# Reading a minibinder interface, swap by swap

Let's begin with a phenylalanine. It sits on a strand of our target, an inclusion body protein from Gammaproteobacteria, and offers its aromatic ring to anything that docks there. The site also holds other nonpolar side chains, an aspartate, a pair of arginines and a stretch rich in proline.

Here is the target: MTSEPIKSPSSSVAAANNVLLIVDAESLLEKYPTPSMEAEKPTTISDGFIFVASGPPSEKNAKNDSKLTLTASNGKTFHIRGRTVSLIAEHSVVFYDMAVGDTKVLSPPKLQVSSGLTVPAPNPENPTQPGSHQADDHYWECTHLTPGVAACELSFLLVNQNCEVMGYFRWEVEVKLSA

And here is the starting minibinder, 67 residues long: GSIDVVPYIPILYDLFRIFGGISEDTIRNLAEFLVKRSGQEDKFEELFEQLKEIRDEFASSSEFRFN

In silico complex, binder last:
């Protein structure tokens, strides 16, 4: 057990297969200047706006396109998080729904929140020497049930610095799970 | 300089925290994504090297010890 010092959410993250989705919010809003304002009818986007990172740090990641290939042990969970690439936090992203087309391959996703964690934080005055703060950790959790391919729809919204919704979007991605 | 890496440091924090490190391939793919979105493909090598330096600084911090 490596409980010294106080553990961040990294211990629960290290036990699961992780996916980080990094959304280019500003380019997306430029291409879709009048996106849907209805969560039930999001605007479907083309590829190229979301950078995907997955897997353990030593694994080679495949190209970033509409096919997301995850290597996972059967029965393992996935934790899917979203961030933006906004320069001065002009926009933030909330992934508010995930639909899985083949629930024999992936379980229906559930939103999870871990509260009150001590996490690393950027220090603008010394960016390579991290500070810390208390924060929540949010992710979508699903389970790899069998190897296969699942068509997934990830629905997200973008908000500005006043938490006003700028649009509702949907990314259609084929998730391939290998044994 | 000519390209500002500071806005991308939070992404590097998340990658390091979530994955326990950042492979050179991930840094390369991230740099490609970032220069393409900003129209600065001619600055790929500069951004790539700066991101690697920051990753190496994170690795020297050993596990992001936090209170």
């Amino acid at each position: 057990m490596t409980s010294e010092p106080i553990k961040s959410p990294s211990s629960s993250v290290a036990a699961a297969n992780n996916v980080l989705l990094i959304v280019d919010a500003e380019s997306l809003l430029e291409k879709y200047p009048t996106p849907s304002m209805e969560a039930e009818k999001p605007t479907t986007i083309s590829d190229g706006f979301i950078f995907v990172a997955s897997g353990p740090p030593s694994e080679k990641n495949a190209k970033n396109d509409s096919k997301l290939t995850l290597t996972a042990s059967n029965g393992k969970t996935f934790h899917i998080r979203g961030r933006t690439v906004s320069l001065i936090a002009e926009h933030s992203v909330v992934f508010y729904d995930m639909a899985v087309g083949d629930t024999k391959v992936l379980s229906p996703p559930k939103l999870q929140v871990s509260s009150g964690l001590t996490v690393p934080a950027p220090n603008p005055e010394n960016p390579t020497q991290p500070g810390s703060h208390q924060a929540d950790d949010h992710y979508w959790e699903c389970t790899h049930l069998t190897p296969g391919v699942a068509a997934c729809e990830l629905s997200f919204l973008l908000v500005n610095q006043n938490c006003e919704v700028m649009g509702y979007f949907r990314w259609e991605v084929e998730v391939k799970l290998s044994a | 300089g000519s390209i500002d890496v500071v806005p991308y440091i939070p992404i590097l924090y998340d990658l390091f925290r979530i994955f326990g490190g950042i492979s050179e391939d991930t840094i390369r793919n991230l740099a490609e994504f970032l220069v393409k979105r900003s129209g600065q493909e001619d600055k790929f090598e500069e951004l790539f090297e700066q991101l690697k330096e920051i990753r190496d600084e994170f690795a020297s911090s050993s596990e992001f010890r936090f209170n």

Every structure and binding effect we discuss is a computed estimate that experiments would still have to confirm.

That phenylalanine is the target's Phe51, and the binder's second helix lies across it. The first helix reaches from target Asn18 and Leu20 to target Pro120 and Pro122, while the third helix and the tail meet target Thr128 and Pro130. Each variant is made from the best design so far, the incumbent, and compared with it.

## F33P

Proline at position 33, in the second helix, is expected to reduce affinity greatly. The binder's Phe33 rests against target Asp24, Phe49, Ile50 and Phe51, whereas proline only grazes Asp24. Nearby, binder Arg37 stops packing against target Asp24 and Val85. Proline removes the ring and cannot donate a helical hydrogen bond, and both probably matter. We keep the starting design.

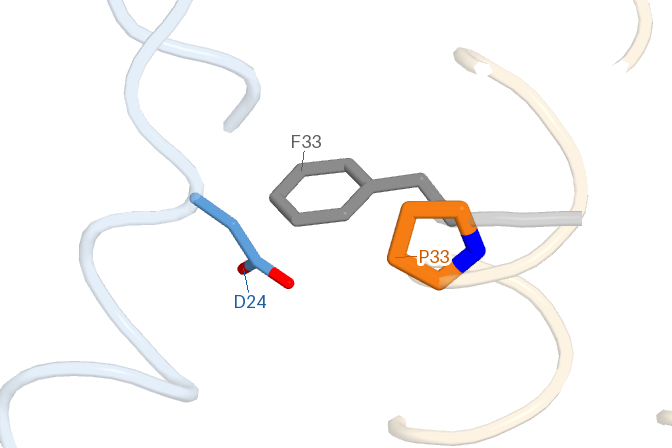
F33P beside target Asp24, with the old binder laid onto the new pose, the old side chain gray, the new one orange and the target's residues blue. Only one of the repeated predictions is pictured each time, with dashes for its possible hydrogen bonds; the text goes by what most predictions agree on, which may be fewer bonds.

## F64L

With leucine at position 64, in the tail, predicted affinity is about the same. Both side chains lie against target Pro130, so this contact seems not to need an aromatic ring. The incumbent stays.

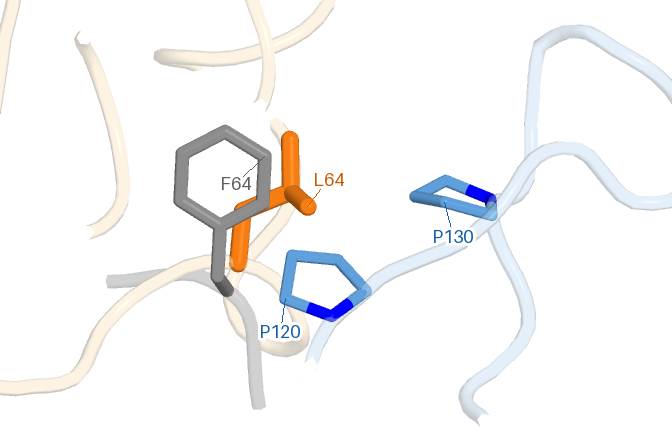
F64L near target Pro120 and Pro130.

## F33Y

Now put tyrosine at position 33. This swap is expected to reduce affinity sharply, and we drop it. Only a hydroxyl is added to the ring that meets target Phe49, Ile50 and Phe51, yet the binder can no longer be placed reliably. Perhaps the hydroxyl lacks room or a partner, but we have no dependable contacts to check.

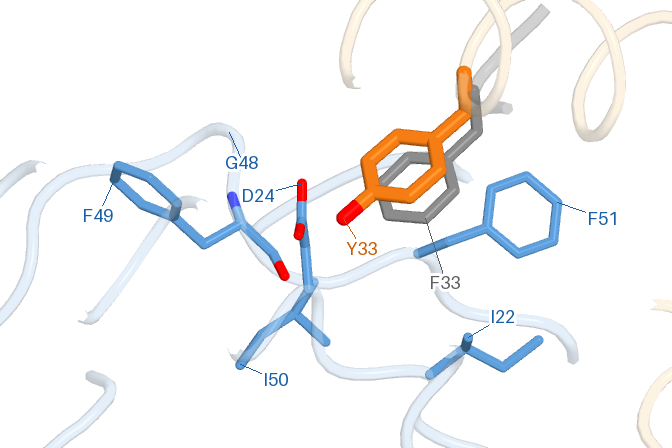
F33Y among target Ile22, Asp24, Phe49, Ile50 and Phe51.

## L15A, F19Y, L30F and F66I

Together, these swaps are expected to reduce affinity by a wide margin. In the incumbent, binder Leu15 and Phe19 share target Leu20, binder Leu30 covers target Phe51, and the tail's Phe66 has no lasting partner. The variant has no trustworthy docking arrangement, so we cannot single out a cause, and we leave it behind.

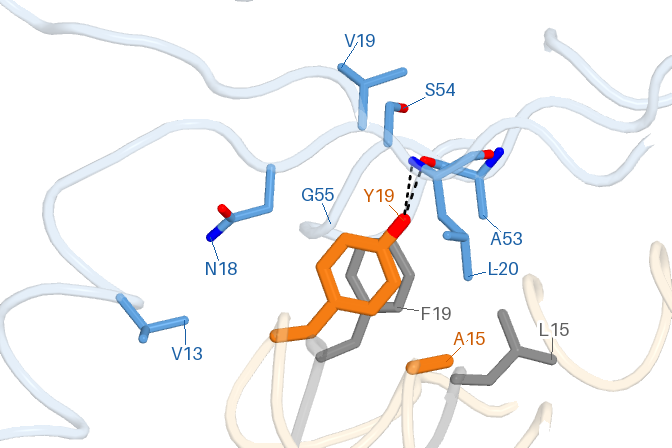
F19Y and L15A around target Asn18, Leu20 and Ala53 through Gly55.

## Y13E

Glutamate at position 13, in the first helix, leaves expected affinity essentially unchanged. The tyrosine's packing against target Pro120 and Pro122 disappears, the binder shifts, and its Ile18 loses a backbone hydrogen bond to target Asn18. The contacts don't explain why that costs so little. Tyrosine stays.

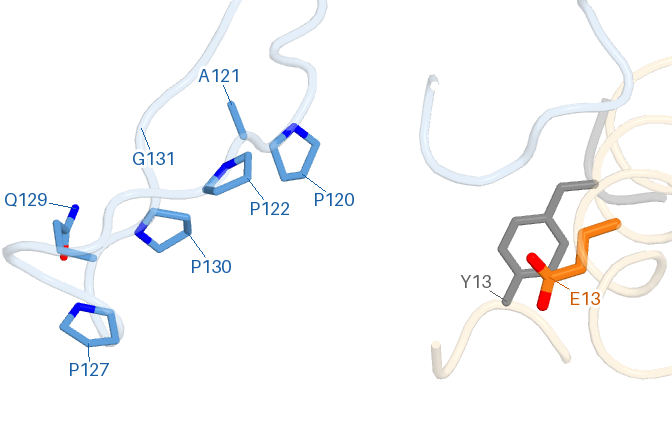
Y13E facing target Pro120, Pro122, Pro127 and Pro130.

## F19H, G21F, I54P and F58M

This combination is expected to reduce affinity severely, and is set aside. Binder Phe19 had met target Asn18 and Leu20, and binder Ile54 target Thr128; now no reliable pose emerges. Proline could disrupt the third helix, and replacing glycine could strain the loop, but neither idea is tested alone.

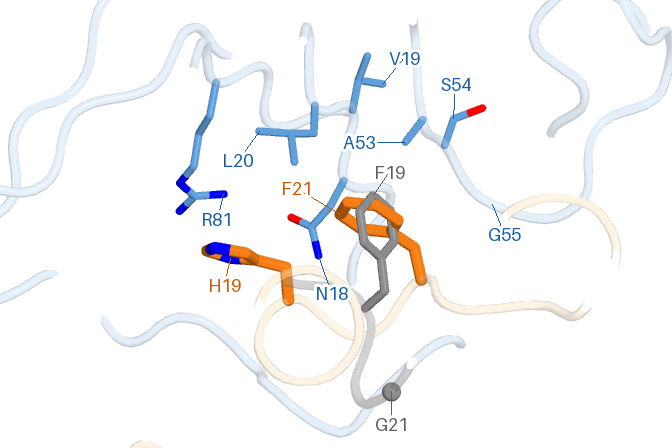
F19H and G21F near target Asn18, Leu20, Ala53 and Gly55.

## R65N

Asparagine in place of the tail's Arg65 makes no appreciable difference to predicted affinity. Neither residue keeps hold of the target, which plausibly explains why the charge can go. We stay with the incumbent.

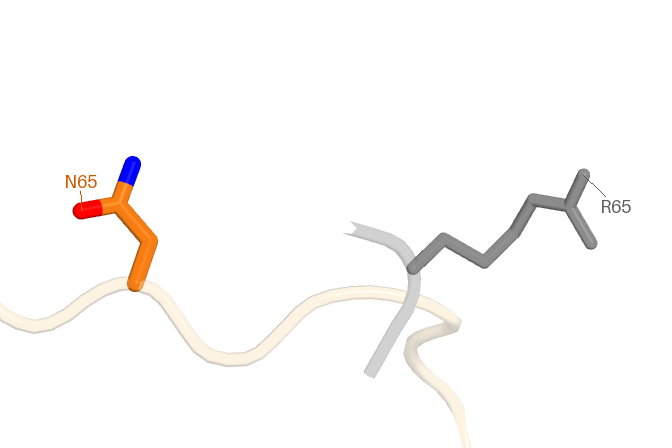
R65N, with the old binder laid onto the new pose and no target residue close enough to draw.

## F33W

Tryptophan at position 33 is expected to enhance affinity. As the binder shifts, the larger ring keeps target Asp24, Ile50 and Phe51, gives up Phe49, and reaches Ile22 and Val85. It also hydrogen bonds to the backbone of target Gly48, while binder Asn29 picks up target Ala62.

Compare tyrosine, which also offers a ring and a donor. The likely difference is geometry: the indole spreads over more nonpolar surface and holds its NH where a backbone carbonyl can accept it. This variant becomes the incumbent.

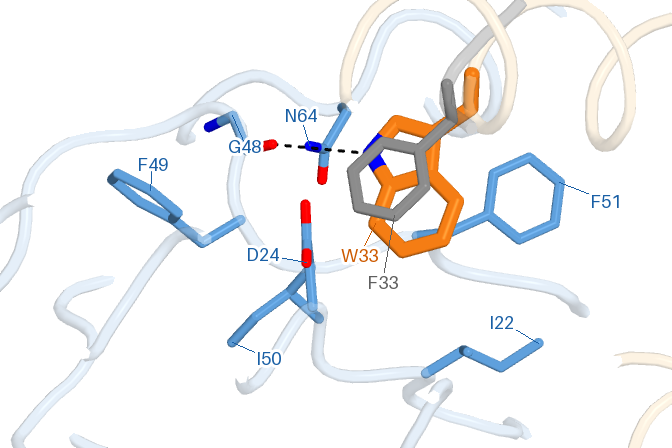
F33W among target Ile22, Asp24, Gly48, Ile50 and Phe51.

## I18Y and F58L

These swaps, in the first and third helices, are together expected to enhance affinity. Binder Ile18 lay against target Asn18 and Leu20. Tyrosine instead meets target Val13, Asn18 and Arg81, with a backbone hydrogen bond to Asn18 and further hydrogen bonds to Arg81 and Asp137. A ring with a polar tip seems suited to this partly charged patch.

Meanwhile, binder Leu58 finds target Thr128, which the phenylalanine never steadily touched, and binder Ile9 and Tyr13 gain packing along the target's proline-rich stretch. Either swap could be responsible, and we carry both forward.

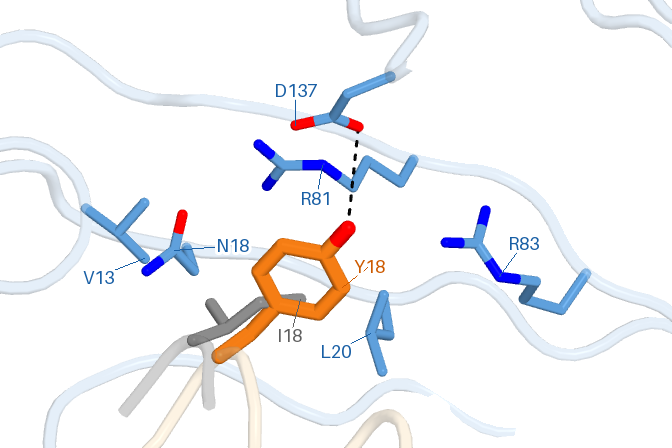
I18Y with target Val13, Asn18, Arg81 and Asp137.

## P7E, F19S, L30Y and E63D

Here we expect a large reduction in affinity, so the incumbent holds. Binder Phe19 spans target Asn18, Leu20 and Ala53 through Gly55, but serine only brushes Ser54 and Gly55. Binder Asp63 also hardly reaches target Pro130, although Glu7 still meets target Leu87 and Tyr30 covers target Ile22 and Phe51. The missing ring at 19 is a reasonable suspect, though it is not isolated.

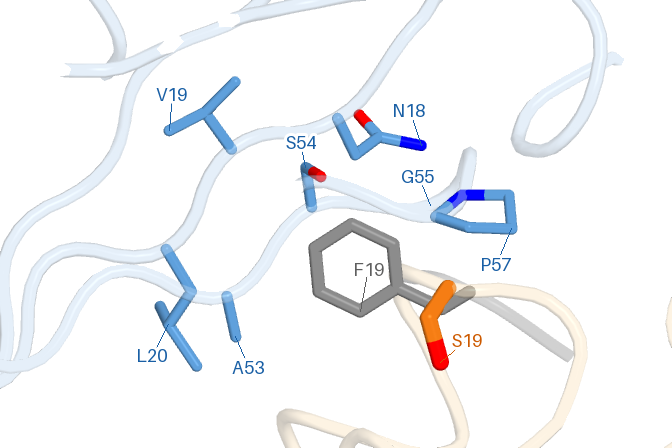
F19S opposite target Asn18, Leu20, Ser54 and Gly55.

## L15V, R37K, E63Q and F66W

Affinity is expected to fall steeply with this set, which we discard. Binder Lys37 preserves the arginine's salt bridge to target Asp24 but loses target Phe49, and the third helix gives up packing against target Thr128 and Pro130. Binder Trp66 gains target Ile6, Lys7 and Ser8, evidently without compensating. Positions 15 and 63 change their contacts little, and no single loss clearly explains the size of the drop.

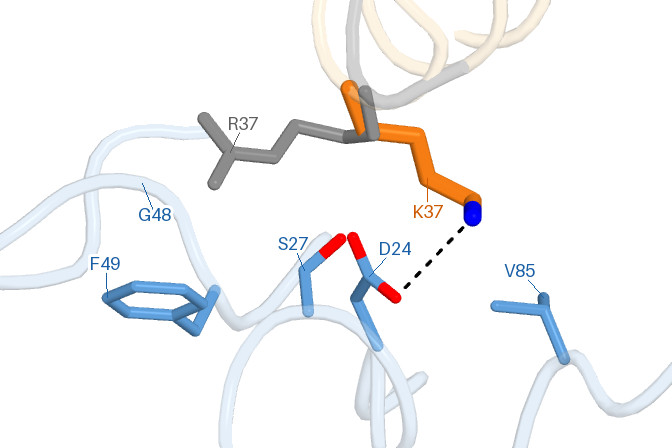
R37K near target Asp24, Phe49 and Val85.

## Y13F, Y18F, E57R and S61T

This variant is expected to bind about as well as the incumbent, which stays. Without their hydroxyls, binder residue 13 loses its hydrogen bond to the backbone of target Pro127, and residue 18 loses those to target Arg81 and Asp137. Both rings keep most of their packing. Binder Arg57 still hydrogen bonds to target Thr128, while Thr61 only skims target Pro130. The rings may matter more than the hydroxyls, unless gains elsewhere hide a cost.

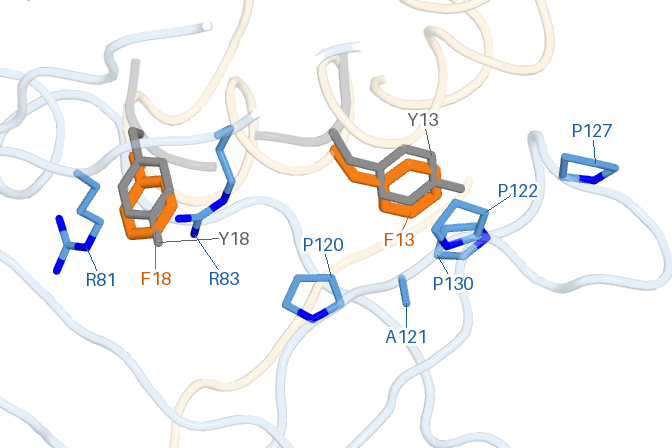
Y13F and Y18F with target Arg81, Arg83, Pro120, Pro122 and Pro127.

## Y13F and E41P

Predicted affinity holds roughly steady with this pair, and neither swap is kept. Binder Phe13 remains on target Pro120, Ala121 and Pro122, while losing Pro130 and the hydrogen bond to Pro127. Again that bond looks dispensable. Binder position 41 lies in a loop, with no stable target contact before or after.

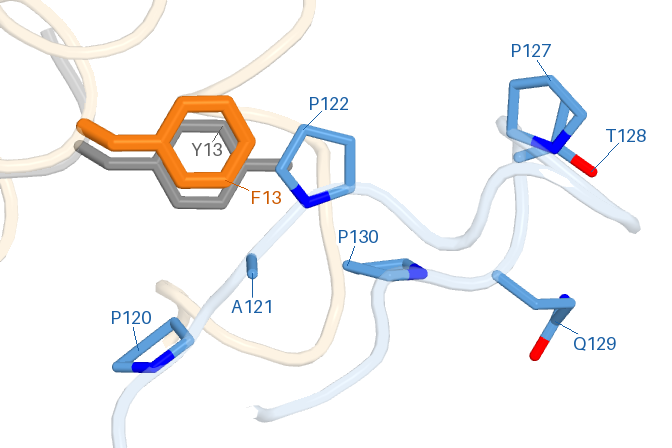
Y13F against target Pro120, Ala121, Pro122 and Pro127.

## L58H

Histidine at position 58, in the third helix, is expected to reduce affinity. The leucine's contact with target Thr128 vanishes and the binder shifts: its Ile9 leaves target Pro127, and its Tyr13 leaves target Pro120 and Ala121. Recall that phenylalanine also failed to engage Thr128. Leucine's shape and nonpolar character may help seat the helices, and we retain it.

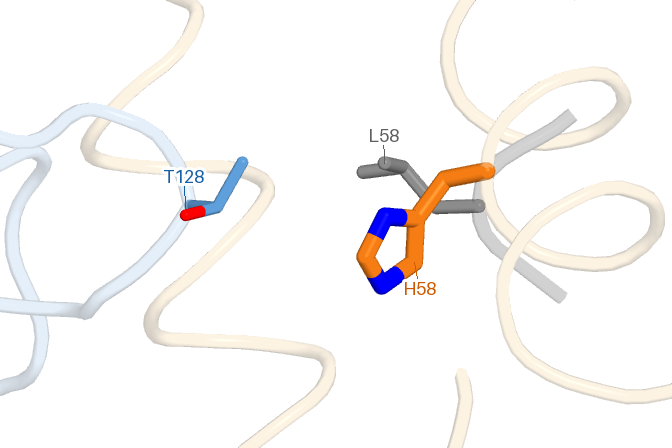
L58H beside target Thr128.

## L15M, F19H, L30F and S62G

Taken together, these swaps are expected to enhance affinity. Binder His19 covers the same patch as phenylalanine and adds a hydrogen bond to the backbone of target Asn18. Binder Phe30 keeps the leucine's contact with target Phe51 and extends to target Ile22. The binder's Met15 and Gly62 make only glancing contacts.

Notice that F19H and L30F each appeared earlier in a variant that fared badly, so a group's result need not describe each member. We cannot divide the credit here either, and all four enter the new incumbent.

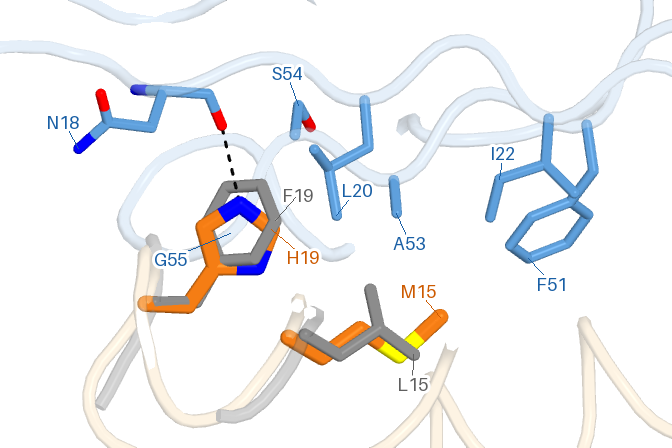
F19H and L15M near target Asn18, Leu20, Ile22, Phe51 and Ala53.

## Y13F and Y18I

We expect this pair to reduce affinity, so it is not adopted. Binder Ile18 still touches target Asn18 and Arg81, but without the tyrosine's hydrogen bonds, and both it and binder His19 lose target Leu20. Binder Phe13 also comes away from the target's prolines. Since Y13F was tolerated in earlier combinations, losing the ring at 18 is the likelier cause, though the background has changed.

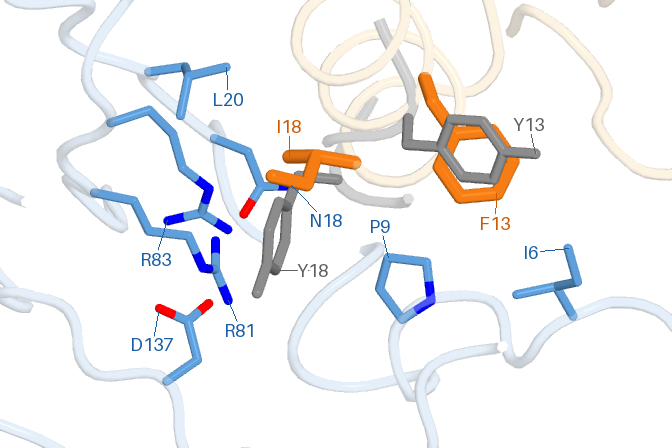
Y18I and Y13F with target Asn18, Leu20, Arg81 and Asp137.

## E63Y

Tyrosine at position 63, in the tail, is expected to leave affinity much as it is. Beyond the glutamate's contact with target Pro130, it reaches target Ser3, Glu4, Pro5 and Gln129, and the tail forms backbone hydrogen bonds with target Ile6 and Ser8. However, binder Ile9 loses target Pro122, and binder Tyr18 loses target Leu20. Those losses, or the cost of ordering flexible ends, may cancel the gain. The incumbent remains.

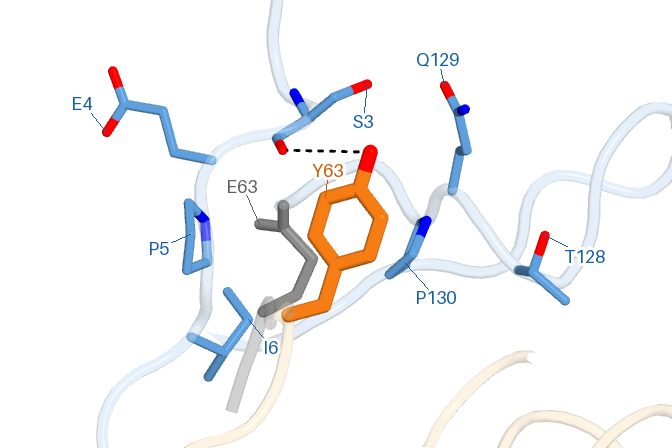
E63Y beside target Ser3 through Ile6, Gln129 and Pro130.

## Y13F, Y18F, H19D and S61T

This set is expected to reduce affinity, and we pass it over. Binder Asp19 only grazes target Asn18 and Gly55, giving up the histidine's broad packing and hydrogen bond. The pose moves, and binder residues 9, 13 and 61 loosen from the target's prolines, while Phe18 stays on target Asn18 and Arg81. The other three swaps appeared together in a neutral variant, which points toward the short, charged aspartate without proving it responsible.

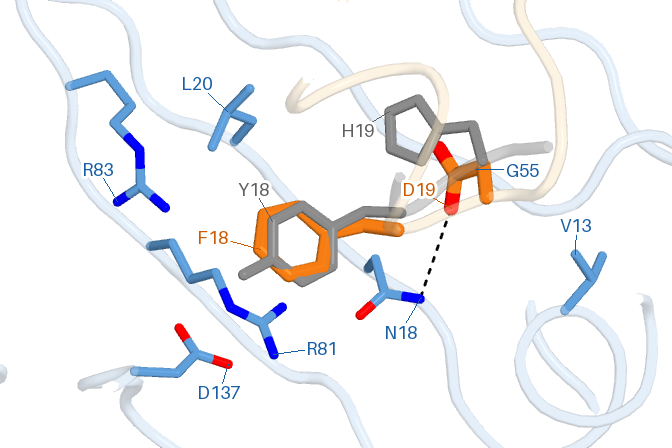
Y18F and H19D near target Asn18, Leu20, Gly55 and Arg81.

## The design with L15M, I18Y, F19H, L30F, F33W, F58L and S62G

Our best design overall is this one: GSIDVVPYIPILYDMFRYHGGISEDTIRNFAEWLVKRSGQEDKFEELFEQLKEIRDELASSGEFRFN

Its interface is confidently modelled, and its swaps together are expected to enhance affinity greatly over the start.

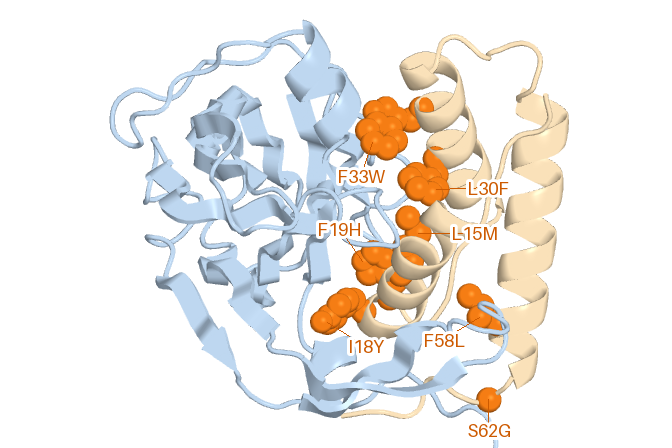
The whole final complex, with the target pale blue, the binder pale orange and the side chains that differ from the start as orange spheres.

So what does this target want? The predictions most clearly favor tryptophan at binder position 33, covering the surface around target Ile22 and Phe51 and hydrogen bonding to the backbone of Gly48. Phenylalanine at binder position 30 shares that surface, though its own contribution is untested.

On the first helix, they favor rings at 18 and 19: tyrosine, or perhaps phenylalanine, against target Arg81, and histidine across target Asn18, Leu20 and Ala53 through Gly55. On the third, they favor leucine over histidine at 58, possibly for support, since it makes no steady target contact in the final model. Salt bridges from binder Asp14 to target Arg83, and from binder Arg37 to target Asp24, appear in both the starting and final designs.

The predictions argue against proline or tyrosine at binder position 33 and, less directly, against isoleucine at 18 and small polar residues at 19. Position 13 and the tail look more forgiving, and extra tail contacts alone bring no expected gain in affinity.